# Redesigning an antibody Fv against an HNH domain protein

The target is an HNH domain-containing protein, or possibly a single domain of it.

Target sequence: MAFSEDIVSQAWKRAGGKCECRRSICGHSGRCNKTLLWGSRGADTEYGWEVHHINSDGPDSLSNCEILCQKCHKNTQSYGG

Starting Fv: VH: QVQLQESGPGLVKPSETLSLTCTVSGFSVSKYHLHWVRQAPGKGLEWLGVIGNGGTTYYNTPFTSRLTISVDTSKNQFSLKLSSVTAADTAVYYCARDDKDVIAHWGQGTLVTVSS VL: EIVLTQSPDFQSVTPKEKVTITCRASQSVGKYLHWYQQKPDQSPKLLIKHVSFLVSGIPSRFSGSGSGTDFTLTINSLEAEDAATYYCQQDIMVPFTFGQGTKLEIK

The predicted pose of the binder on its target:
């Protein structure tokens, strides 16, 4: 299951190059907003990020797509990480 | 097969500590977010708290001074302690595990009555 | 804290009819809204996750919709076995919260 590059590009533009996580279980109040670098996509580094399915069983659509910093991404899918 | 089972005393005296254990099978307690939820007789569901797979806890606001959730990885169990109980703490207590970050697997629940 | 308010609290329903239950959040929960069914003397059962995704094994007569603050659970042809209490739940913000519940009974 993978987002098209067009969807990722739209999600990145919506995100403004910042983490979109709003879940307070990740330890932030409101939106995370950690600054990210486009070129660090998929890298487990300071400015690295992942494209995340809000519902992991859901469609590859923009509304199910979230740009997450590595910290918030690791806090998803509770199976160790 | 994912299974969770609550155990502990069904009767607790006021002012004492309510202590419950959730024994799990089919997964490791260290790998998942683990929750406690309760339901007073005839009432709705009340989320008590979570221990995350990294050990971080979050407790519902009324319980922050009284509630402890902990994990025992050697026994593959997690537990709840609620101190200074009153009759208002009488409820069915459920342990639960998430599935892809949504609470999905529940124990069968155990009734705890707080009475003299 | 995010308060979830369900409507109605109680509904007596004839089999085969369409049932609609609403859940209103005190602030936006995005897509982090889930629905549970609880039959008497049973644990809650996850029906729908992330607003509209039907969990595997749940009958297709159940559906969910909504966004932001206003959400709906629909049962499109009520069966006798659907008599239960239904809860919405949000997990965008700790503390996680449930709606007060909607009890459905068969007429």
């Amino acid at each position: 299951m993978a987002f098209s590059e067009d969807i990722v590009s739209q999600a990145w533009k919506r995100a403004g190059g910042k983490c979109e996580c709003r879940r307070s279980i990740c330890g932030h109040s409101g939106r995370c907003n950690k600054t990210l670098l486009w070129g660090s996509r998929g890298a487990d580094t300071e400015y690295g990020w992942e494209v995340h399915h809000i519902n992991s069983d859901g469609p590859d659509s923009l509304s199910n797509c979230e740009i997450l910093c590595q910290k918030c991404h690791k806090n998803t899918q509770s199976y160790g990480g | 097969q994912v299974q969770l089972q609550e155990s502990g005393p069904g009767l607790v005296k006021p002012s004492e500590t309510l202590s419950l254990t959730c024994t799990v099978s089919g997964f490791s307690v260290s790998k998942y977010h683990l929750h406690w939820v309760r339901q007073a007789p005839g009432k709705g569901l009340e989320w008590l708290g979570v221990i995350g797979n990294g050990g971080t806890t979050y407790y519902n606001t009324p319980f922050t001074s009284r509630l402890t959730i902990s994990v025992d990885t050697s026994k593959n169990q997690f537990s709840l302690k609620l101190s200074s109980v009153t009759a208002a703490d009488t409820a069915v207590y459920y342990c639960a595990r998430d599935d892809k970050d949504v609470i999905a697997h529940w124990g069968q629940g155990t009734l705890v009555t707080v009475s003299s | 804290e995010i308060v979830l308010t369900q409507s109605p609290d109680f509904q007596s329903v004839t089999p085969k009819e369409k049932v609609t239950i609403t859940c209103r959040a005190s602030q936006s929960v995005g897509k982090y809204l889930h629905w549970y069914q609880q039959k008497p003397d049973q644990s809650p059962k996850l029906l729908i996750k992330h607003v509209s995704f039907l969990v595997s094994g749940i009958p297709s007569r159940f559906s969910g919709s909504g966004s932001g603050t206003d959400f709906t659970l629909t049962i499109n042809s009520l069966e006798a076995e659907d008599a239960a209490t239904y809860y919405c739940q949000q997990d965008i913000m700790v503390p996680f919260t449930f709606g007060q519940g909607t009890k459905l009974e068969i007429k």

The site is mostly loop, with some helix and strand, and spans target Arg22 to Gly27, His52 to Pro59, Ser63 and Asn64, and Asn75 to Gly80. Binder residues carry the label VH or VL, and unlabelled residues are the target's. Numbering runs sequentially along each chain and follows no antibody scheme. All structures and outcomes here are computed predictions, unverified by experiment.

## Round 1

We put asparagine in place of VL Met93, which only grazes Ser24. The variant is predicted to bind about as well as the starting design, which remains the incumbent, or best so far. The asparagine merely brushes Arg22 and Ser24, suggesting a peripheral position.

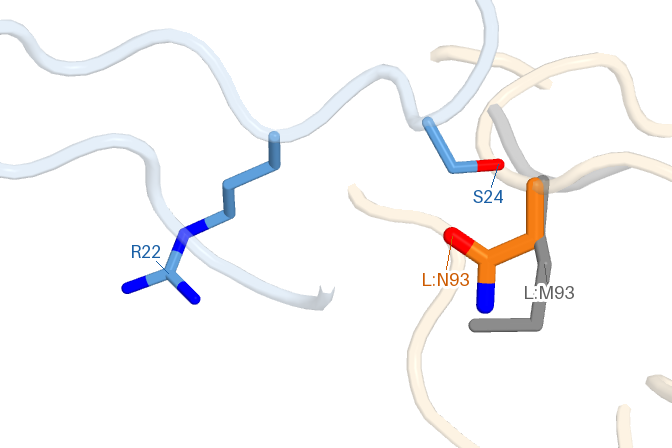
Asparagine (orange) in place of VL Met93 (gray), with target Arg22 and Ser24 (blue). Here and below, any dashes link polar atoms that lie close in one sampled model; the text follows the consensus of the predictions, so the two can differ.

## Round 2

This round combines glutamate in place of VH Asp101, tryptophan in place of VL Phe53 and leucine in place of VL Ile92. The aspartate rests against Thr76, and the phenylalanine covers Asn55, Asp57 and Gly58. The isoleucine meets Arg22 and Arg23 and hydrogen-bonds to Ser24, backbone to backbone.

Predicted affinity moves upward, and all three mutations are kept. VH Glu101, in CDR-H3, adds a salt bridge with Arg23 and a hydrogen bond to His52, plausibly because it reaches one methylene farther. VL Trp53 covers the same loop, while VL Leu92 retains Arg22 and Ser24. No single mutation can take the credit.

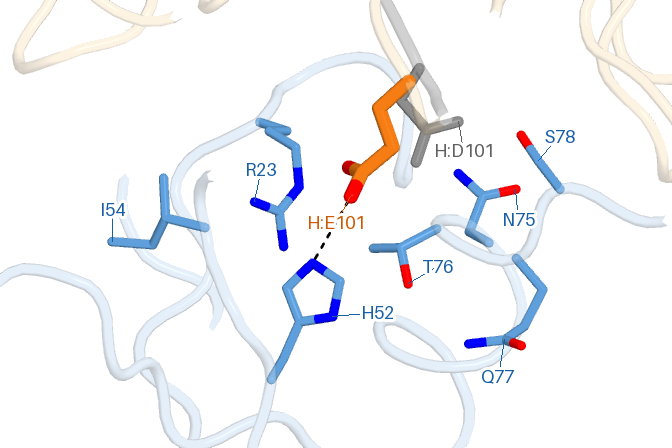
Glutamate in place of VH Asp101, with target Arg23, His52 and Thr76.

## Round 3

Next come glutamine in place of VH Glu101, isoleucine in place of VL His50 and histidine in place of VL Leu92. The old residues contact, respectively, Arg23, His52 and Thr76; Ile54 and Asn55; and Arg22 and Ser24.

Relative to the incumbent, this is predicted to be a far poorer binder, and it is dropped. The complex cannot be modelled reliably, so contacts offer no explanation, though removing the charge opposite Arg23 may contribute.

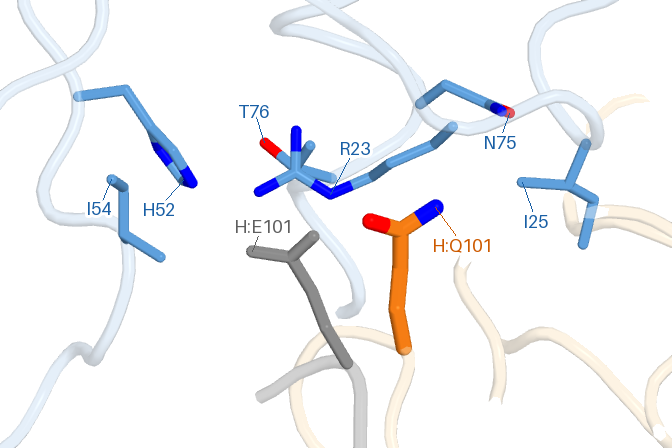
Glutamine in place of VH Glu101, with target Arg23, His52 and Thr76.

## Round 4

We try phenylalanine in place of VH His33, which hydrogen-bonds to the Asn75 backbone. The predicted outcome is essentially unchanged affinity, so histidine stays. Phenylalanine gives up that bond but leans on Ile25, perhaps an even trade.

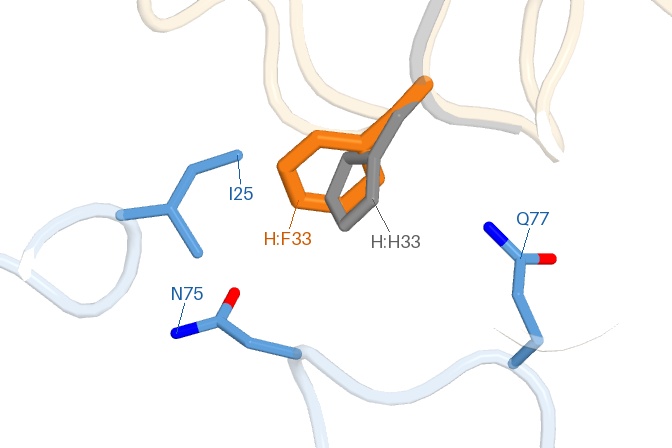
Phenylalanine in place of VH His33, with target Ile25 and Asn75.

## Round 5

Arginine goes in place of VH Lys100, which lies against Ser56 and makes a backbone hydrogen bond to Ser78. The computed effect on binding is neutral, and lysine stays. Arginine lacks that bond but preserves the charge and the Ser56 contact, which may suffice.

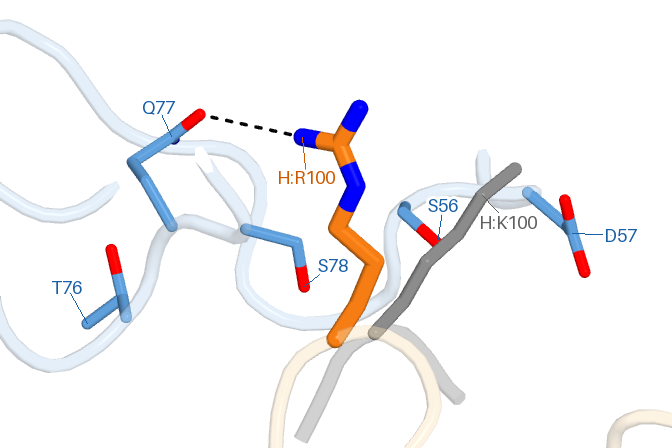
Arginine in place of VH Lys100, with target Ser56, Asp57 and Ser78.

## Round 6

In CDR-L1, we put phenylalanine in place of VL Tyr32, which hydrogen-bonds to Arg23 and sits against Arg23 and Ile54. The variant is predicted to bind more strongly and becomes the incumbent.

Only the packing against Arg23 remains, so the contacts do not explain the gain. Possibly the hydroxyl costs more to strip of water than its bond repays.

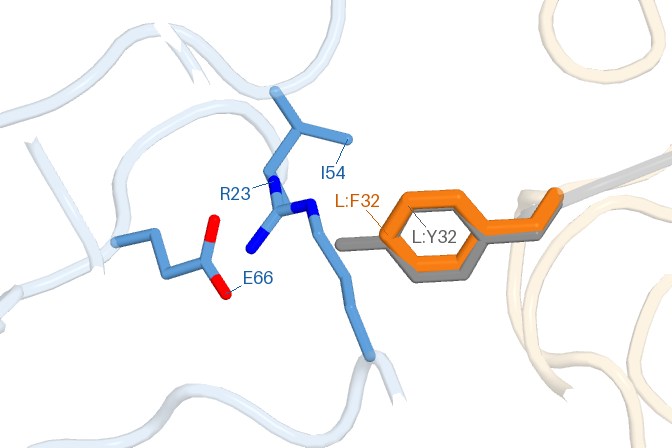
Phenylalanine in place of VL Tyr32, with target Arg23, Ile54 and Glu66.

## Round 7

CDR-H2 receives leucine in place of VH Gly52, which has no consistent target contact, and threonine in place of VH Asn53, which skims Gln77 and Ser78. This variant is predicted to bind more avidly than the incumbent, and both mutations carry forward.

VH Leu52 reaches Ile25, VH Thr53 grazes Ser78, and VH His33 settles against Ser78. Covering hydrophobic Ile25 is a plausible benefit, although the two mutations are not tested separately.

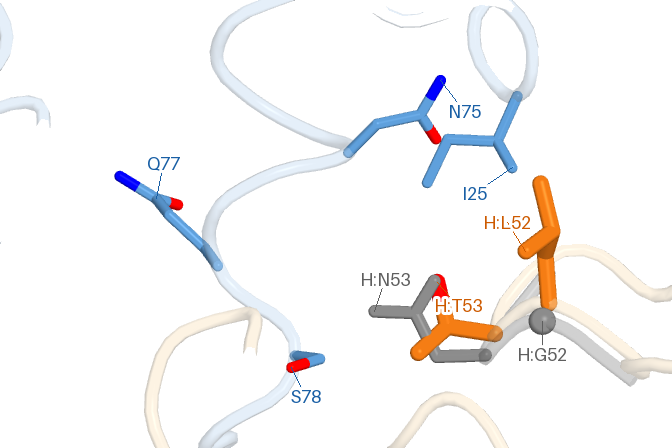
Leucine in place of VH Gly52 and threonine in place of VH Asn53, with target Ile25, Gln77 and Ser78.

## Round 8

We put arginine in place of VL Trp53, the CDR-L2 ring lying over Asn55, Asp57 and Gly58. Predicted affinity moves sharply downward, so tryptophan stays.

Arginine touches Asn55 and hydrogen-bonds to the Asp57 backbone without forming a salt bridge. VH packing against Ile25, Ser56 and Ser78 also lapses. This target loop seems to prefer a broad aromatic face to a flexible cation.

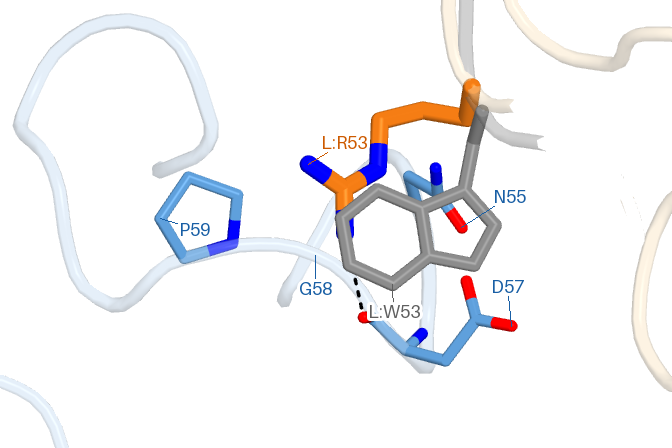
Arginine in place of VL Trp53, with target Asn55, Asp57 and Gly58.

## Round 9

Here we combine leucine in place of VH His33, aspartate in place of VL Phe32 and glutamine in place of VL Leu92. The old residues meet, respectively, Asn75 and Ser78; Arg23; and Arg22 and Ser24. The result is modelled as a much poorer binder, and the incumbent stands.

VH Leu33 touches Tyr79 instead, VL Asp32 scarcely reaches Arg23, and VL Gln92 keeps its predecessor's contacts. An opposite charge may be no substitute for a ring against Arg23, but the blame cannot be apportioned.

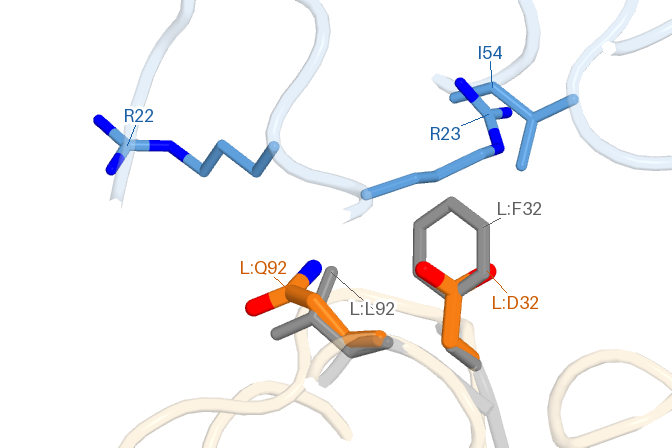
Glutamine in place of VL Leu92 and aspartate in place of VL Phe32, with target Arg22 and Arg23.

## Round 10

We try phenylalanine in place of VH His33, glutamate in place of VL Gly30 and asparagine in place of VL Met93. The histidine engages Asn75 and Ser78, the glycine has no regular partner, and the methionine brushes Ser24. The predicted outcome is a loss of affinity, and none is kept.

VL Glu30 forms a salt bridge with Arg22, and VL Asn93 remains marginal. VH Phe33 meets Ile25 and Asn75, while VH Leu52 loses Ile25. The phenylalanine and asparagine are each neutral in earlier incumbents, so the cost may lie with the glutamate or with new crowding around Ile25.

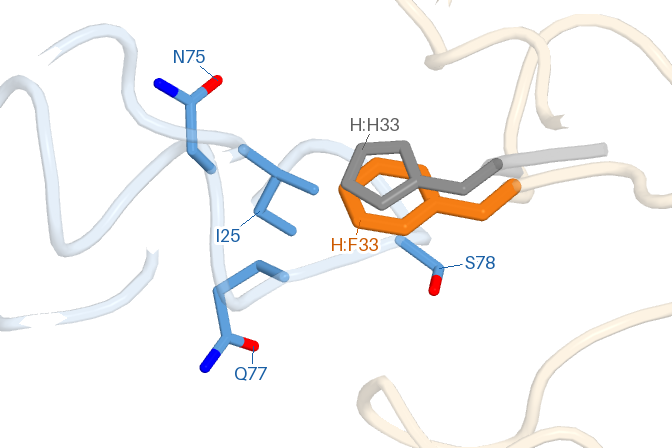
Phenylalanine in place of VH His33, with target Ile25, Asn75 and Ser78.

## Round 11

Asparagine goes in place of VH Tyr58, which lies against Ile25 and hydrogen-bonds to its backbone. Arginines go in place of VL Phe32 and VL Leu92, which rest on Arg23 and Arg22 respectively. The computed effect on binding is unfavorable, and the incumbent stays.

VH Asn58 hardly reaches Ile25, and each new arginine sits near a target arginine. Charge repulsion and lost packing probably both contribute.

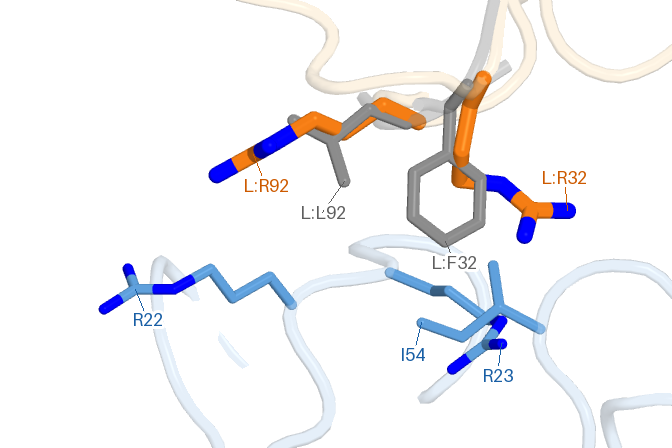
Arginines in place of VL Leu92 and VL Phe32, with target Arg22 and Arg23.

## Round 12

We put isoleucine in place of VH Tyr58, a partner of Ile25, and aspartates in place of VH Glu101 and VL Leu92. The glutamate engages Arg23, His52 and Thr76, and the leucine engages Arg22 and Ser24. The variant is expected to bind far less strongly and is discarded.

No trustworthy placement emerges, so the cause is uncertain. The starting design accommodates VH Asp101, which suggests that this reversion is not the whole explanation.

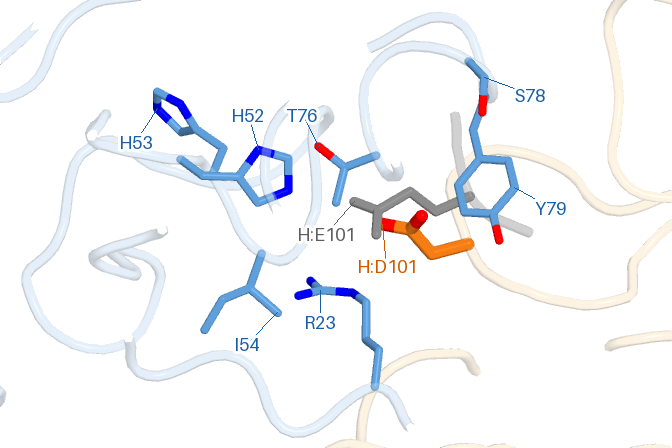
Aspartate in place of VH Glu101, with target Arg23, His52 and Thr76.

## Round 13

Phenylalanine goes in place of VH Glu101, the partner of Arg23, His52 and Thr76, and histidine in place of VL Lys31, which hydrogen-bonds to the Ser63 side chain and backbone. The variant is predicted to bind far less avidly, so the incumbent remains.

VH Phe101 touches Arg23, Ile25, Asn75 and Thr76 but forms neither the salt bridge nor the His52 bond. VL His31 loses Ser63, and VH Lys100 loses its salt bridge with Asp57. Added packing apparently cannot replace these polar links.

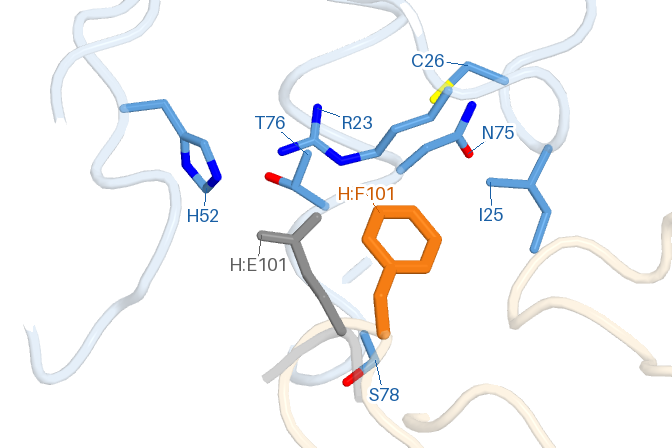
Phenylalanine in place of VH Glu101, with target Arg23, Ile25, His52 and Thr76.

## Round 14

In CDR-L3, we put asparagine in place of VL Leu92, which lies along Arg22 and bonds to the Ser24 backbone. Predicted affinity falls steeply, and leucine stays.

The backbone bond survives, but the Arg22 packing disappears, as does packing elsewhere against Ser78 and Asp57. A nonpolar side chain probably suits the hydrocarbon stem of Arg22 better than a short amide does.

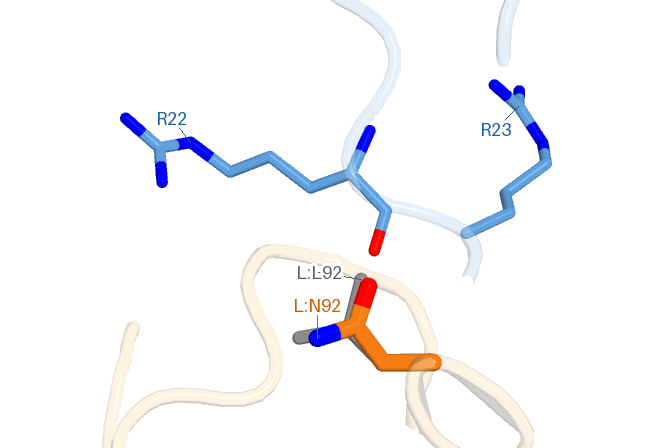
Asparagine in place of VL Leu92, with target Arg22 and Arg23.

## Round 15

We try glutamate in place of VH Asp99, which makes no lasting target contact. The result is predicted to be a roughly equivalent binder and is not adopted. Glutamate also stays clear of the target, which probably explains the indifference.

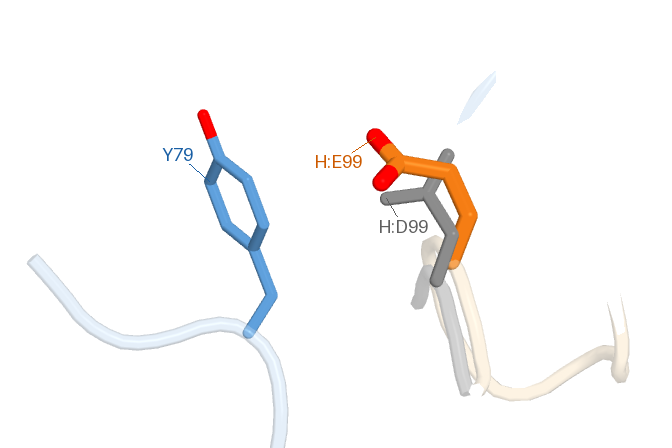
Glutamate in place of VH Asp99, with target Tyr79.

## What this target wants

The best design is the incumbent from round 7. It carries VH Leu52, VH Thr53, VH Glu101, VL Phe32, VL Trp53 and VL Leu92. It is predicted to bind far better than the start, with moderate confidence in the modelled interface.

Final Fv: VH: QVQLQESGPGLVKPSETLSLTCTVSGFSVSKYHLHWVRQAPGKGLEWLGVILTGGTTYYNTPFTSRLTISVDTSKNQFSLKLSSVTAADTAVYYCARDDKEVIAHWGQGTLVTVSS VL: EIVLTQSPDFQSVTPKEKVTITCRASQSVGKFLHWYQQKPDQSPKLLIKHVSWLVSGIPSRFSGSGSGTDFTLTINSLEAEDAATYYCQQDLMVPFTFGQGTKLEIK

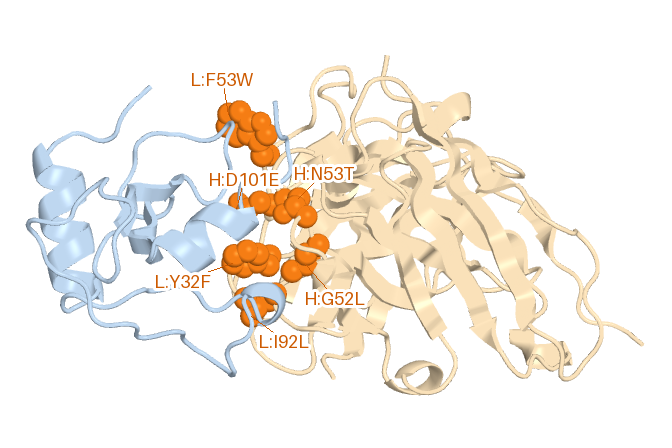
The final complex, with the target pale blue, the binder pale orange and side chains that differ from the start as orange spheres.

Around the target's paired arginines, the predictions favor a well-placed acid alongside nonpolar packing: VH Glu101 reaching Arg23 and His52, VL Phe32 against Arg23, and VL Leu92 against Arg22. They also favor an aromatic ring such as VL Trp53 over the Asn55 to Gly58 loop. Combined mutations suggest, less firmly, hydrophobic cover for Ile25 from VH Leu52 and VH Tyr58. The modelled interface further retains hydrogen bonds from VH His33 to Asn75 and from VL Lys31 to Ser63, with VH Lys100 and VL Lys49 paired to Asp57.

The predictions argue most directly against arginine in place of VL Trp53 and asparagine in place of VL Leu92. More tentatively, they discourage replacing VH Glu101 or placing positive charges beside Arg22 and Arg23.